# Mutating a minibinder against a CHY-type domain-containing protein

The target was a CHY-type domain-containing protein, possibly just one domain of it. Its binding site combined a largely nonpolar patch of strand and loop residues with nearby lysines and an acidic helix.

Target sequence: MRCKIGKVWVYGEELDQHSRCRHYQTERDIVAIKFPCCQQYWACYDCHAALSGHQPARWPQAKWDTTAILCGACGAELSIKDYFDCQFQCPVCNASFNPGCARHYHLYFEQ

Starting minibinder, 82 residues: GNMVEIMVNELIRGINRLRERIKKYKEGQKISKKQIQRAYRILRRMFKELLKEYRISKRLKRRLKRAYRELEEAMEEAFGKI

Computed backbone of the complex, before any changes:
């Protein structure tokens, strides 16, 4: 299953138009993350595990200047570094991101 | 054409939102200079990529370029050369 947001495809289960998925459905669950293993945007780690058919890889810290974060509200694409520095608000549209996602950063990013 | 027009309109909307944020910053509201500069860097990249990757009608391209030029002027007035 996939949905186009801005100029990119987002993959996941039971997606809405703002990158919410089966696993994360609150108003603030609007971030999709590009995985380095496949270079595709996924709505969450569990969506990738369910549908991708391969093992996830994480972004090494040396690559955190890479554009790999999507705001599902407006389609802006952010670097990983800018995402960490945005204080859970989209720098472009000011939509709120879920701060609880920080508990899951270790699944996406090497620290 | 409807997809490209949607993308251009969303980009213009983001540009105009940042211009309003710059205006409020100049009026003394507590808005982070770093966050404004971050938003500008992101919008500049989106602007360049959209123009490079897509064929855009003359009218729509003119609207987008005008909006972007106005943003550049606002940034320069607020922060100096960029």
């Amino acid at each position: 299953m996939r949905c186009k947001i801005g100029k990119v495809w987002v993959y996941g289960e039971e997606l809405d138009q703002h990158s919410r998925c089966r696993h994360y459905q609150t108003e603030r669950d609007i971030v999709a993350i590009k995985f380095p293993c496949c270079q595709q945007y996924w709505a969450c780690y569990d969506c990738h595990a369910a549908l991708s058919g391969h093992q996830p890889a994480r972004w090494p810290q040396a690559k955190w200047d890479t554009t790999a974060i999507l705001c599902g509200a407006c389609g802006a694409e952010l670097s990983i570094k800018d995402y960490f520095d945005c204080q859970f608000q989209c720098p472009v549209c000011n939509a709120s991101f879920n701060p609880g996602c920080a508990r899951h950063y270790h699944l996406y990013f090497e620290q | 054409g409807n997809m490209v027009e949607i993308m251009v309109n969303e980009l213009i909307r983001g540009i105009n939102r940042l211009r309003e944020r710059i205006k409020k910053y100049k009026e003394g509201q507590k808005i982070s200079k770093k966050q404004i500069q971050r938003a500008y860097r992101i919008l500049r990249r989106m602007f360049k990529e959209l123009l490079k990757e897509y064929r855009i009608s003359k009218r729509l391209k003119r609207r987008l370029k005008r909006a972007y030029r106005e943003l550049e002027e606002a940034m320069e007035e607020a922060f100096g050369k960029i």

Every structure and every verdict on binding here was computed rather than measured.

In the starting model, binder helix 2 laid A39, I42, L43 and M46 on the patch formed by target A76, L78, P91 and V92. Binder R38 and R41 formed salt bridges to the acidic helix, E49 and E53 paired with target K7, and Q35 and R45 hydrogen-bonded to the target backbone. Helix 1 added contacts through M3, M7, R17 and R21. Each mutant was made from the best design so far, called the incumbent, and compared with it.

## E10L

The E10L mutant seemed, in prediction, to bind less strongly than the incumbent. Binder E10, on helix 1, had only grazed target C74, and the mutant could not be placed reliably. Such a marginal contact did not explain the loss.

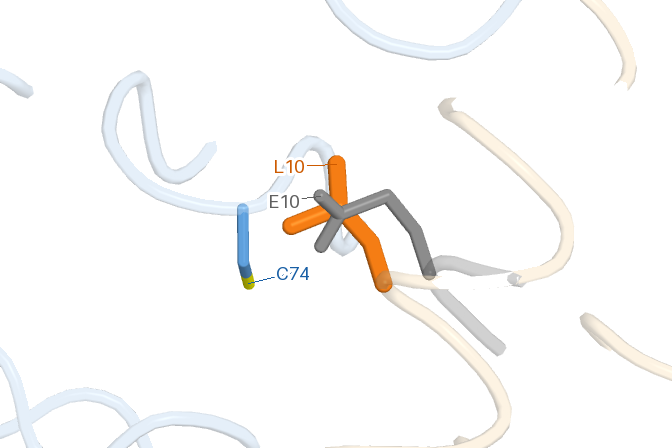
Binder E10L beside target C74, with the old side chain in gray, the new one in orange and the target in blue. The close-ups each come from a single predicted structure, whose polar contacts are dashed; the text follows the consensus of the predictions, so the two can differ.

## I42W

Once I42W was in the sequence, predicted affinity was far lower. Binder I42, on helix 2, had nestled against target L78, P91 and V92, and no dependable binding mode emerged with tryptophan. The large indole ring probably did not fit a space suited to isoleucine.

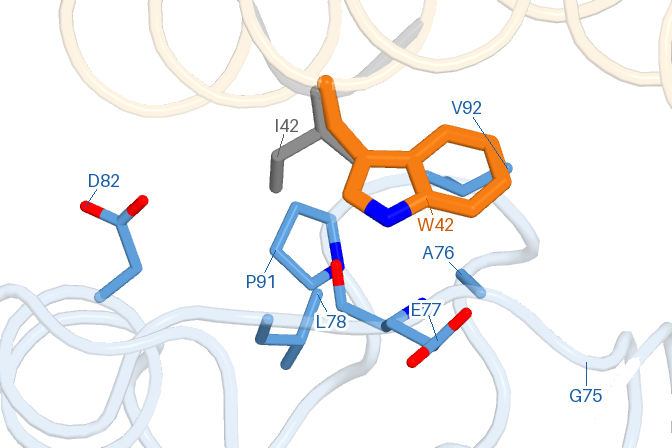
I42W laid onto the earlier design's pose, with target residues including L78, P91 and V92.

## G14F

The computed effect of G14F on binding was detrimental. Binder G14, on helix 1, had lightly touched target V92, while the mutant's placement was uncertain. Having no side chain, glycine may have allowed a close approach that a phenyl ring obstructed.

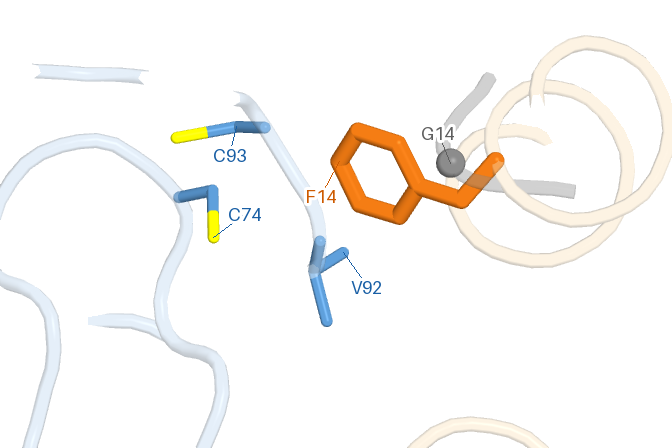
G14F with target C74, V92 and C93.

## R17V and R45H

With R17V and R45H, modelled binding came out much weaker than for the incumbent. Binder R17, on helix 1, had rested against target C93, and R45, on helix 2, had hydrogen-bonded to the backbone of target E77. The pair gave no trustworthy complex, and this mutant alone could not apportion the blame.

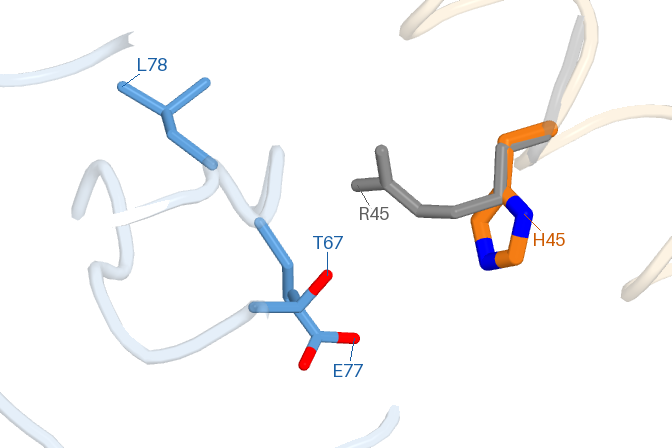
R45H laid onto the earlier design's pose, with target T67, E77 and L78.

## F79M

For F79M, predicted binding was higher, and the mutant became the incumbent. Binder position 79, on helix 3, had no lasting target contact with either side chain, so the contacts did not explain the gain. Flexible methionine may have altered the packing of the binder's own helices.

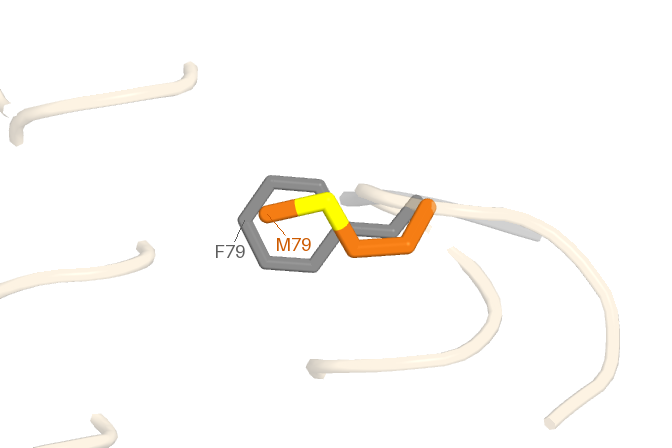
F79M, with no target residue close enough to draw.

## M7L

The M7L mutant appeared in the model to bind far more strongly than the incumbent, and replaced it. On helix 1 of the previous incumbent, M7 had leaned on target K7 alone, whereas leucine lay against both G6 and K7. Its branched, less flexible side chain may have fitted this target loop more snugly.

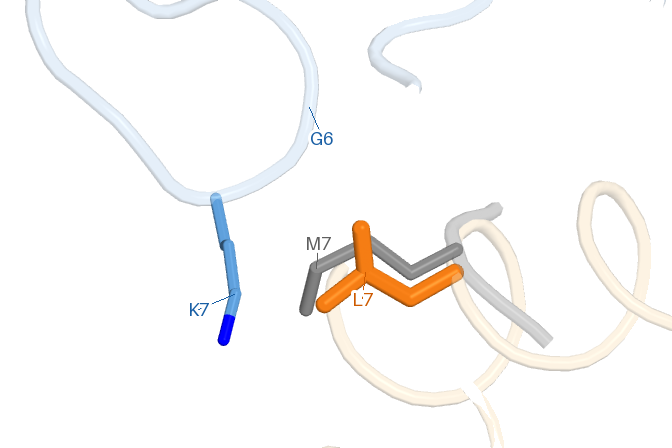
M7L with target G6 and K7.

## Q35A and R45K

Once Q35A and R45K were present, expected affinity fell steeply. These helix 2 residues had hydrogen-bonded to the target backbone, Q35 at D85 and R45 at E77, and the mutant found no convincing position. Alanine has no side-chain donor, and lysine lacks arginine's reach and planar guanidinium group, so either mutation could have been responsible.

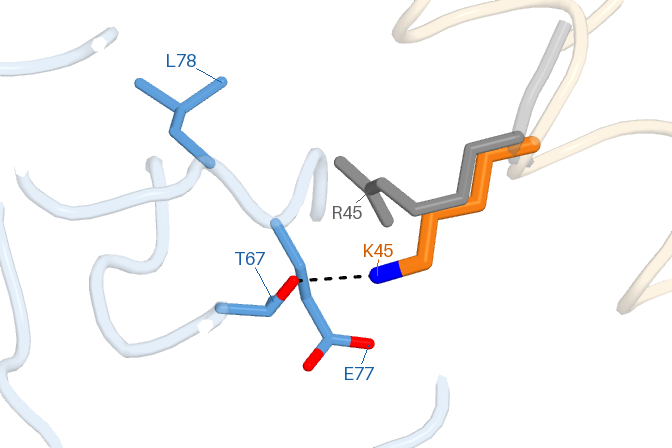
R45K with target T67, E77 and L78.

## R45H

The predicted effect of R45H alone was severely detrimental. Binder R45 had bonded to the backbone of target E77, and with histidine the docking became unreliable. Histidine was probably too short to make that bond. This mutation could thus account for the earlier loss alongside R17V, leaving the valine's own effect unknown.

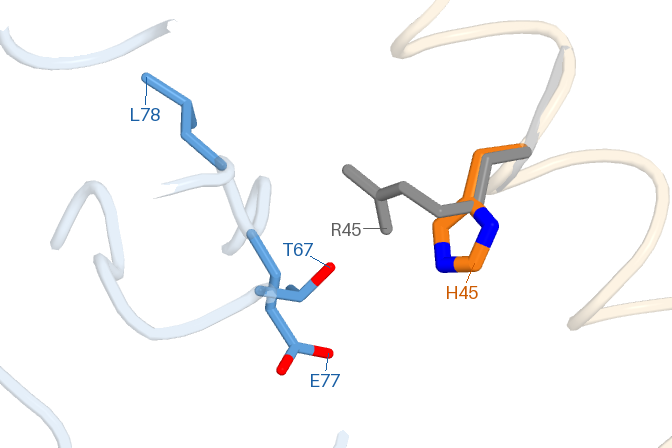
R45H superposed on the earlier design's pose, with target T67, E77 and L78.

## L7V and E53Q

With L7V and E53Q, computed binding came out far weaker. Both binder residues had engaged target K7, L7 by packing and E53, on helix 2, through a salt bridge. No clear arrangement was found for the mutant. Valine's shorter reach, glutamine's lack of charge, or both may have loosened the hold on that loop.

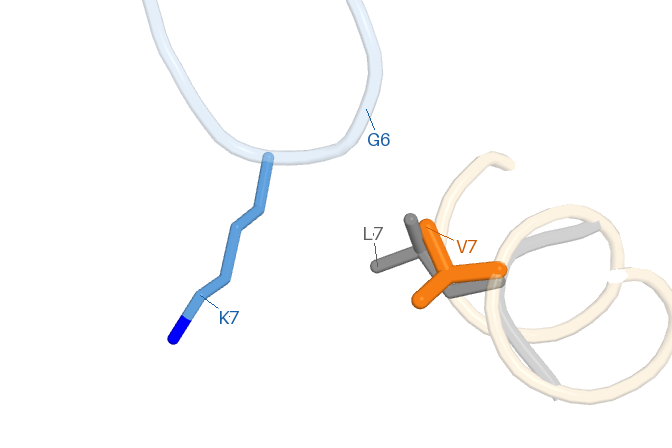
L7V laid onto the earlier design's pose, with target G6 and K7.

## R38N and Y40F

For R38N with Y40F, modelled binding was higher, and both helix 2 mutations were carried forward. Binder R38 had packed against and formed salt bridges with target D82 and D85, which asparagine only brushed. Position 40 made no consistent target contact before or after. Those salt bridges therefore seemed dispensable, but the contacts did not explain the gain, and neither mutation was tested alone.

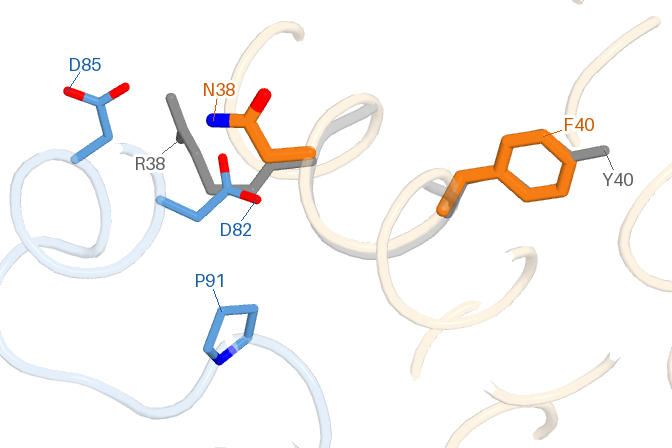
R38N and Y40F with target D82, D85 and P91.

## Q35E

The Q35E mutant was predicted to bind less strongly than the incumbent. Binder Q35 by now only skimmed target D85, C86 and Q87, and glutamate kept just the faint contact with Q87. A negative charge may have been unwelcome so near target D85.

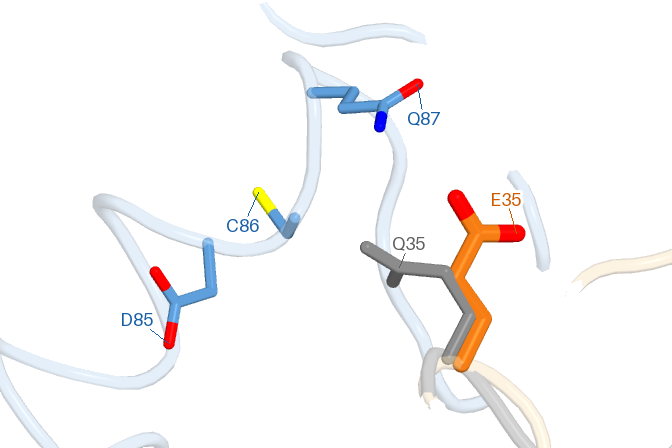
Q35E with target D85, C86 and Q87.

## E70R

Once E70R was in place, predicted affinity was essentially unchanged, and the incumbent stayed. Binder position 70, on helix 3, did not steadily engage the target in either form, which probably explained why a charge reversal was tolerated.

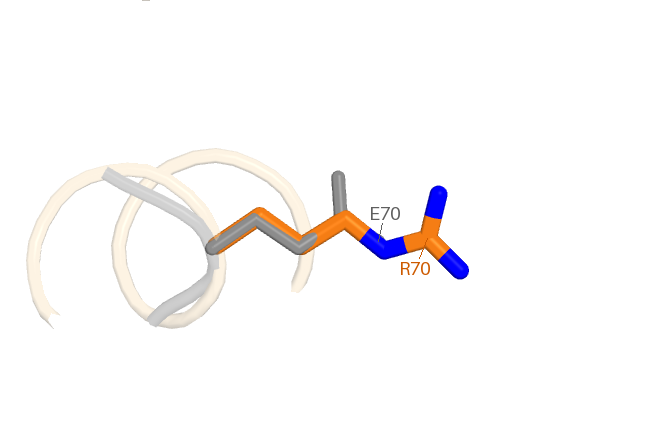
E70R, with no target residue near enough to show.

## L7K and R45G

The modelled effect of L7K with R45G was strongly detrimental, and the complex could not be assigned a reliable geometry. The mutations put a charge where binder L7 had packed against target G6 and K7, and removed the side chain that bonded to target E77's backbone. Repulsion between the lysines, the missing bond or a helix loosened by glycine could each have contributed.

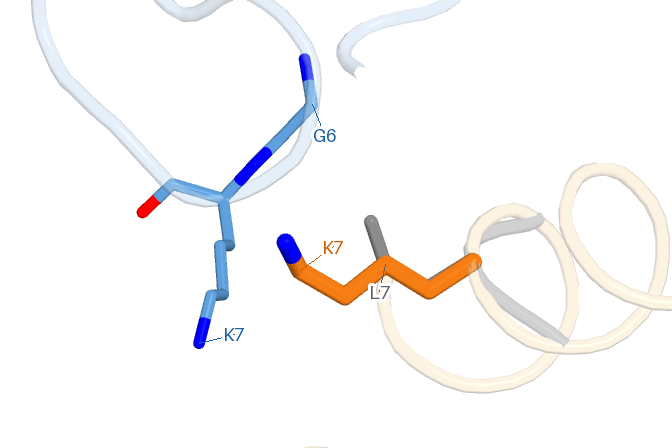
Binder L7K laid onto the earlier design's pose, with target G6 and K7.

## R45Y

For R45Y, computed binding was far lower. The binder's tyrosine settled against target T67 in place of arginine's hydrogen bond to the E77 backbone. Binder E49 also lost its salt bridge to target K7, along with its proximity to the like-charged E77. Aromatic packing apparently could not replace the bond, and the disturbance seemed to spread along helix 2.

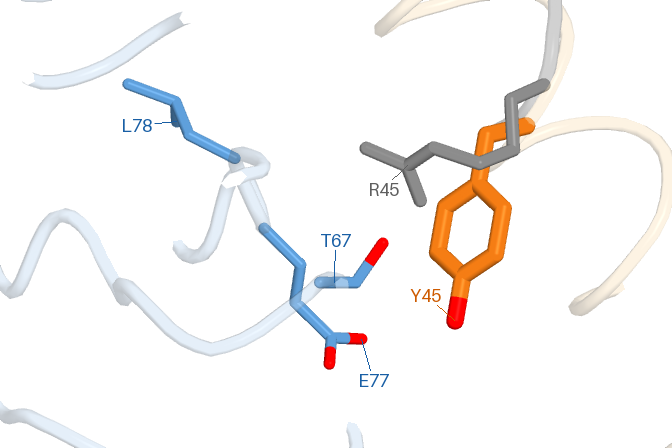
R45Y with target T67, E77 and L78.

## R17I

The R17I mutant seemed, by prediction, to bind more strongly than the incumbent, and took its place. Both side chains at this helix 1 position lay against target C93. Isoleucine may have suited the fairly nonpolar cysteine better, offering a compact surface without a charge to accommodate.

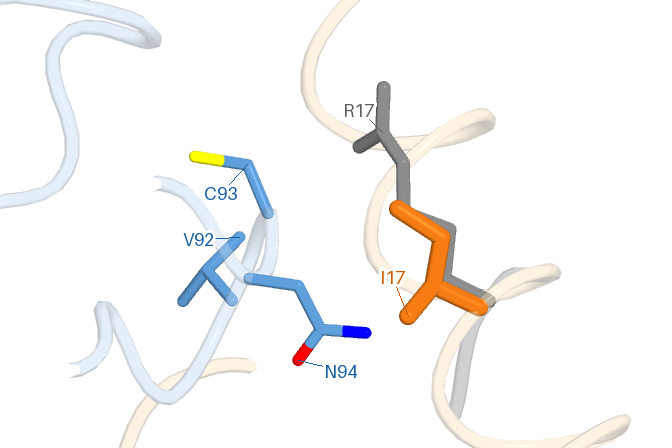
R17I with target V92, C93 and N94.

## M3Q

Once M3Q was introduced, expected affinity was about the same, and the mutation was not kept. Binder M3, near the start of helix 1, had grazed target K4, while glutamine grazed K4, G6 and K7. These contacts were probably too light to matter.

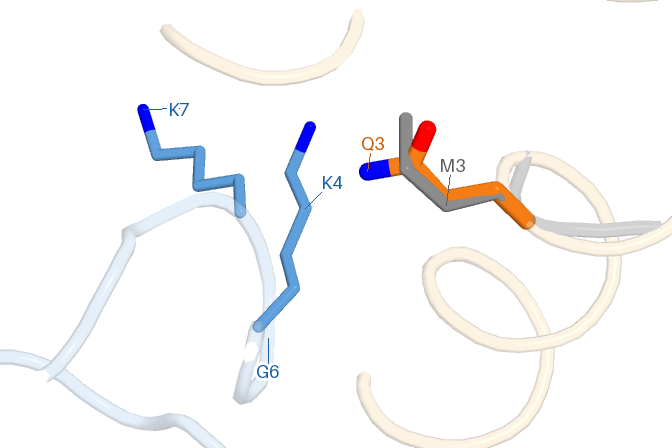
M3Q with target K4, G6 and K7.

## A74S

The computed effect of A74S was roughly neutral, leaving the incumbent in place. Neither alanine nor serine at this binder helix 3 position held a target contact, and the added hydroxyl was apparently tolerated.

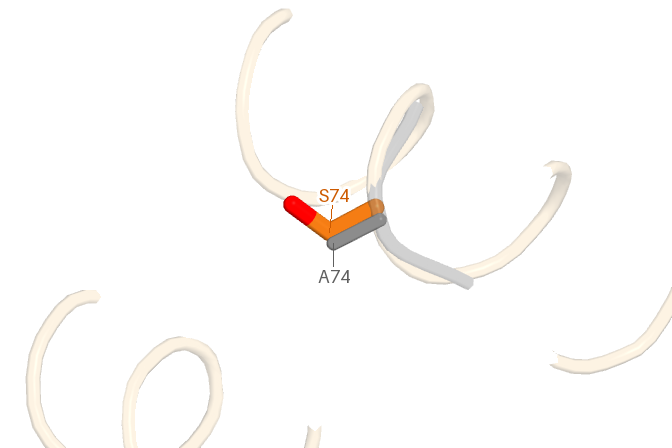
A74S, with no target residue within drawing range.

## R21V

With R21V, predicted binding came out weaker than for the incumbent. Binder R21, on helix 1, had been hydrogen-bonding to target N94, whereas valine made no persistent contact. A short nonpolar side chain cannot supply that bond, which likely explained the decline.

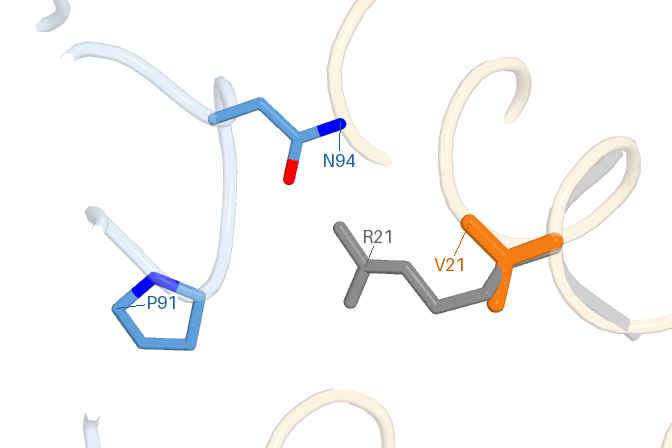
R21V with target P91 and N94.

## The best design overall

The last incumbent carried M7L, R17I, R38N, Y40F and F79M. It was predicted to bind far better than the starting design, with a confidently modelled interface.

Final sequence: GNMVEILVNELIRGINILRERIKKYKEGQKISKKQIQNAFRILRRMFKELLKEYRISKRLKRRLKRAYRELEEAMEEAMGKI

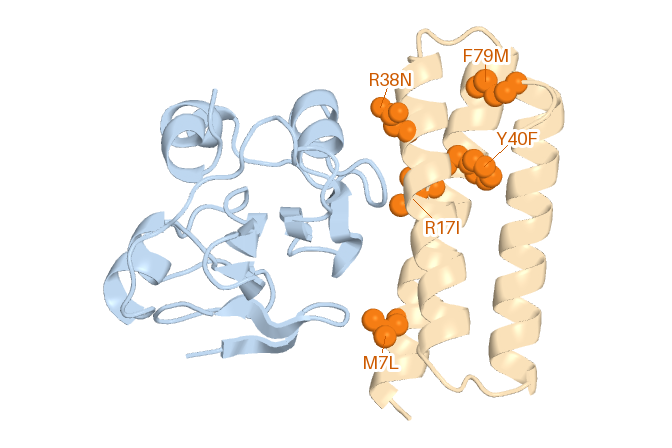
The whole final complex, with the target in pale blue, the binder in pale orange and side chains that differ from the start as orange spheres.

## What this target wants from a binder

The predictions favored a nonpolar face on binder helix 2, with A39, I42, L43 and M46 covering target A76, L78, P91 and V92. Beside it they favored arginine at 45, bonded to the backbone of target E77. Every mutant that replaced this arginine fared far worse, including histidine and tyrosine tried alone.

On helix 1, the models preferred leucine at 7 against target G6 and K7, isoleucine at 17 against C93, and arginine at 21 reaching N94. Polar contacts bordered the final interface: binder E49 and E53 paired with target K7, against which binder Y54 also packed, while binder K34, R41 and Q35 met target D85, D82 and Q87, respectively. Most of these border residues were never tested singly, and R38's salt bridges could be given up, at least alongside Y40F.

The predictions argued against bulky rings at binder positions 14 and 42, a negative charge at 35, leucine at 10 and valine at 21. Mutations at 3, 70 and 74 made little difference, while methionine at 79 was favored despite making no steady contact with the target.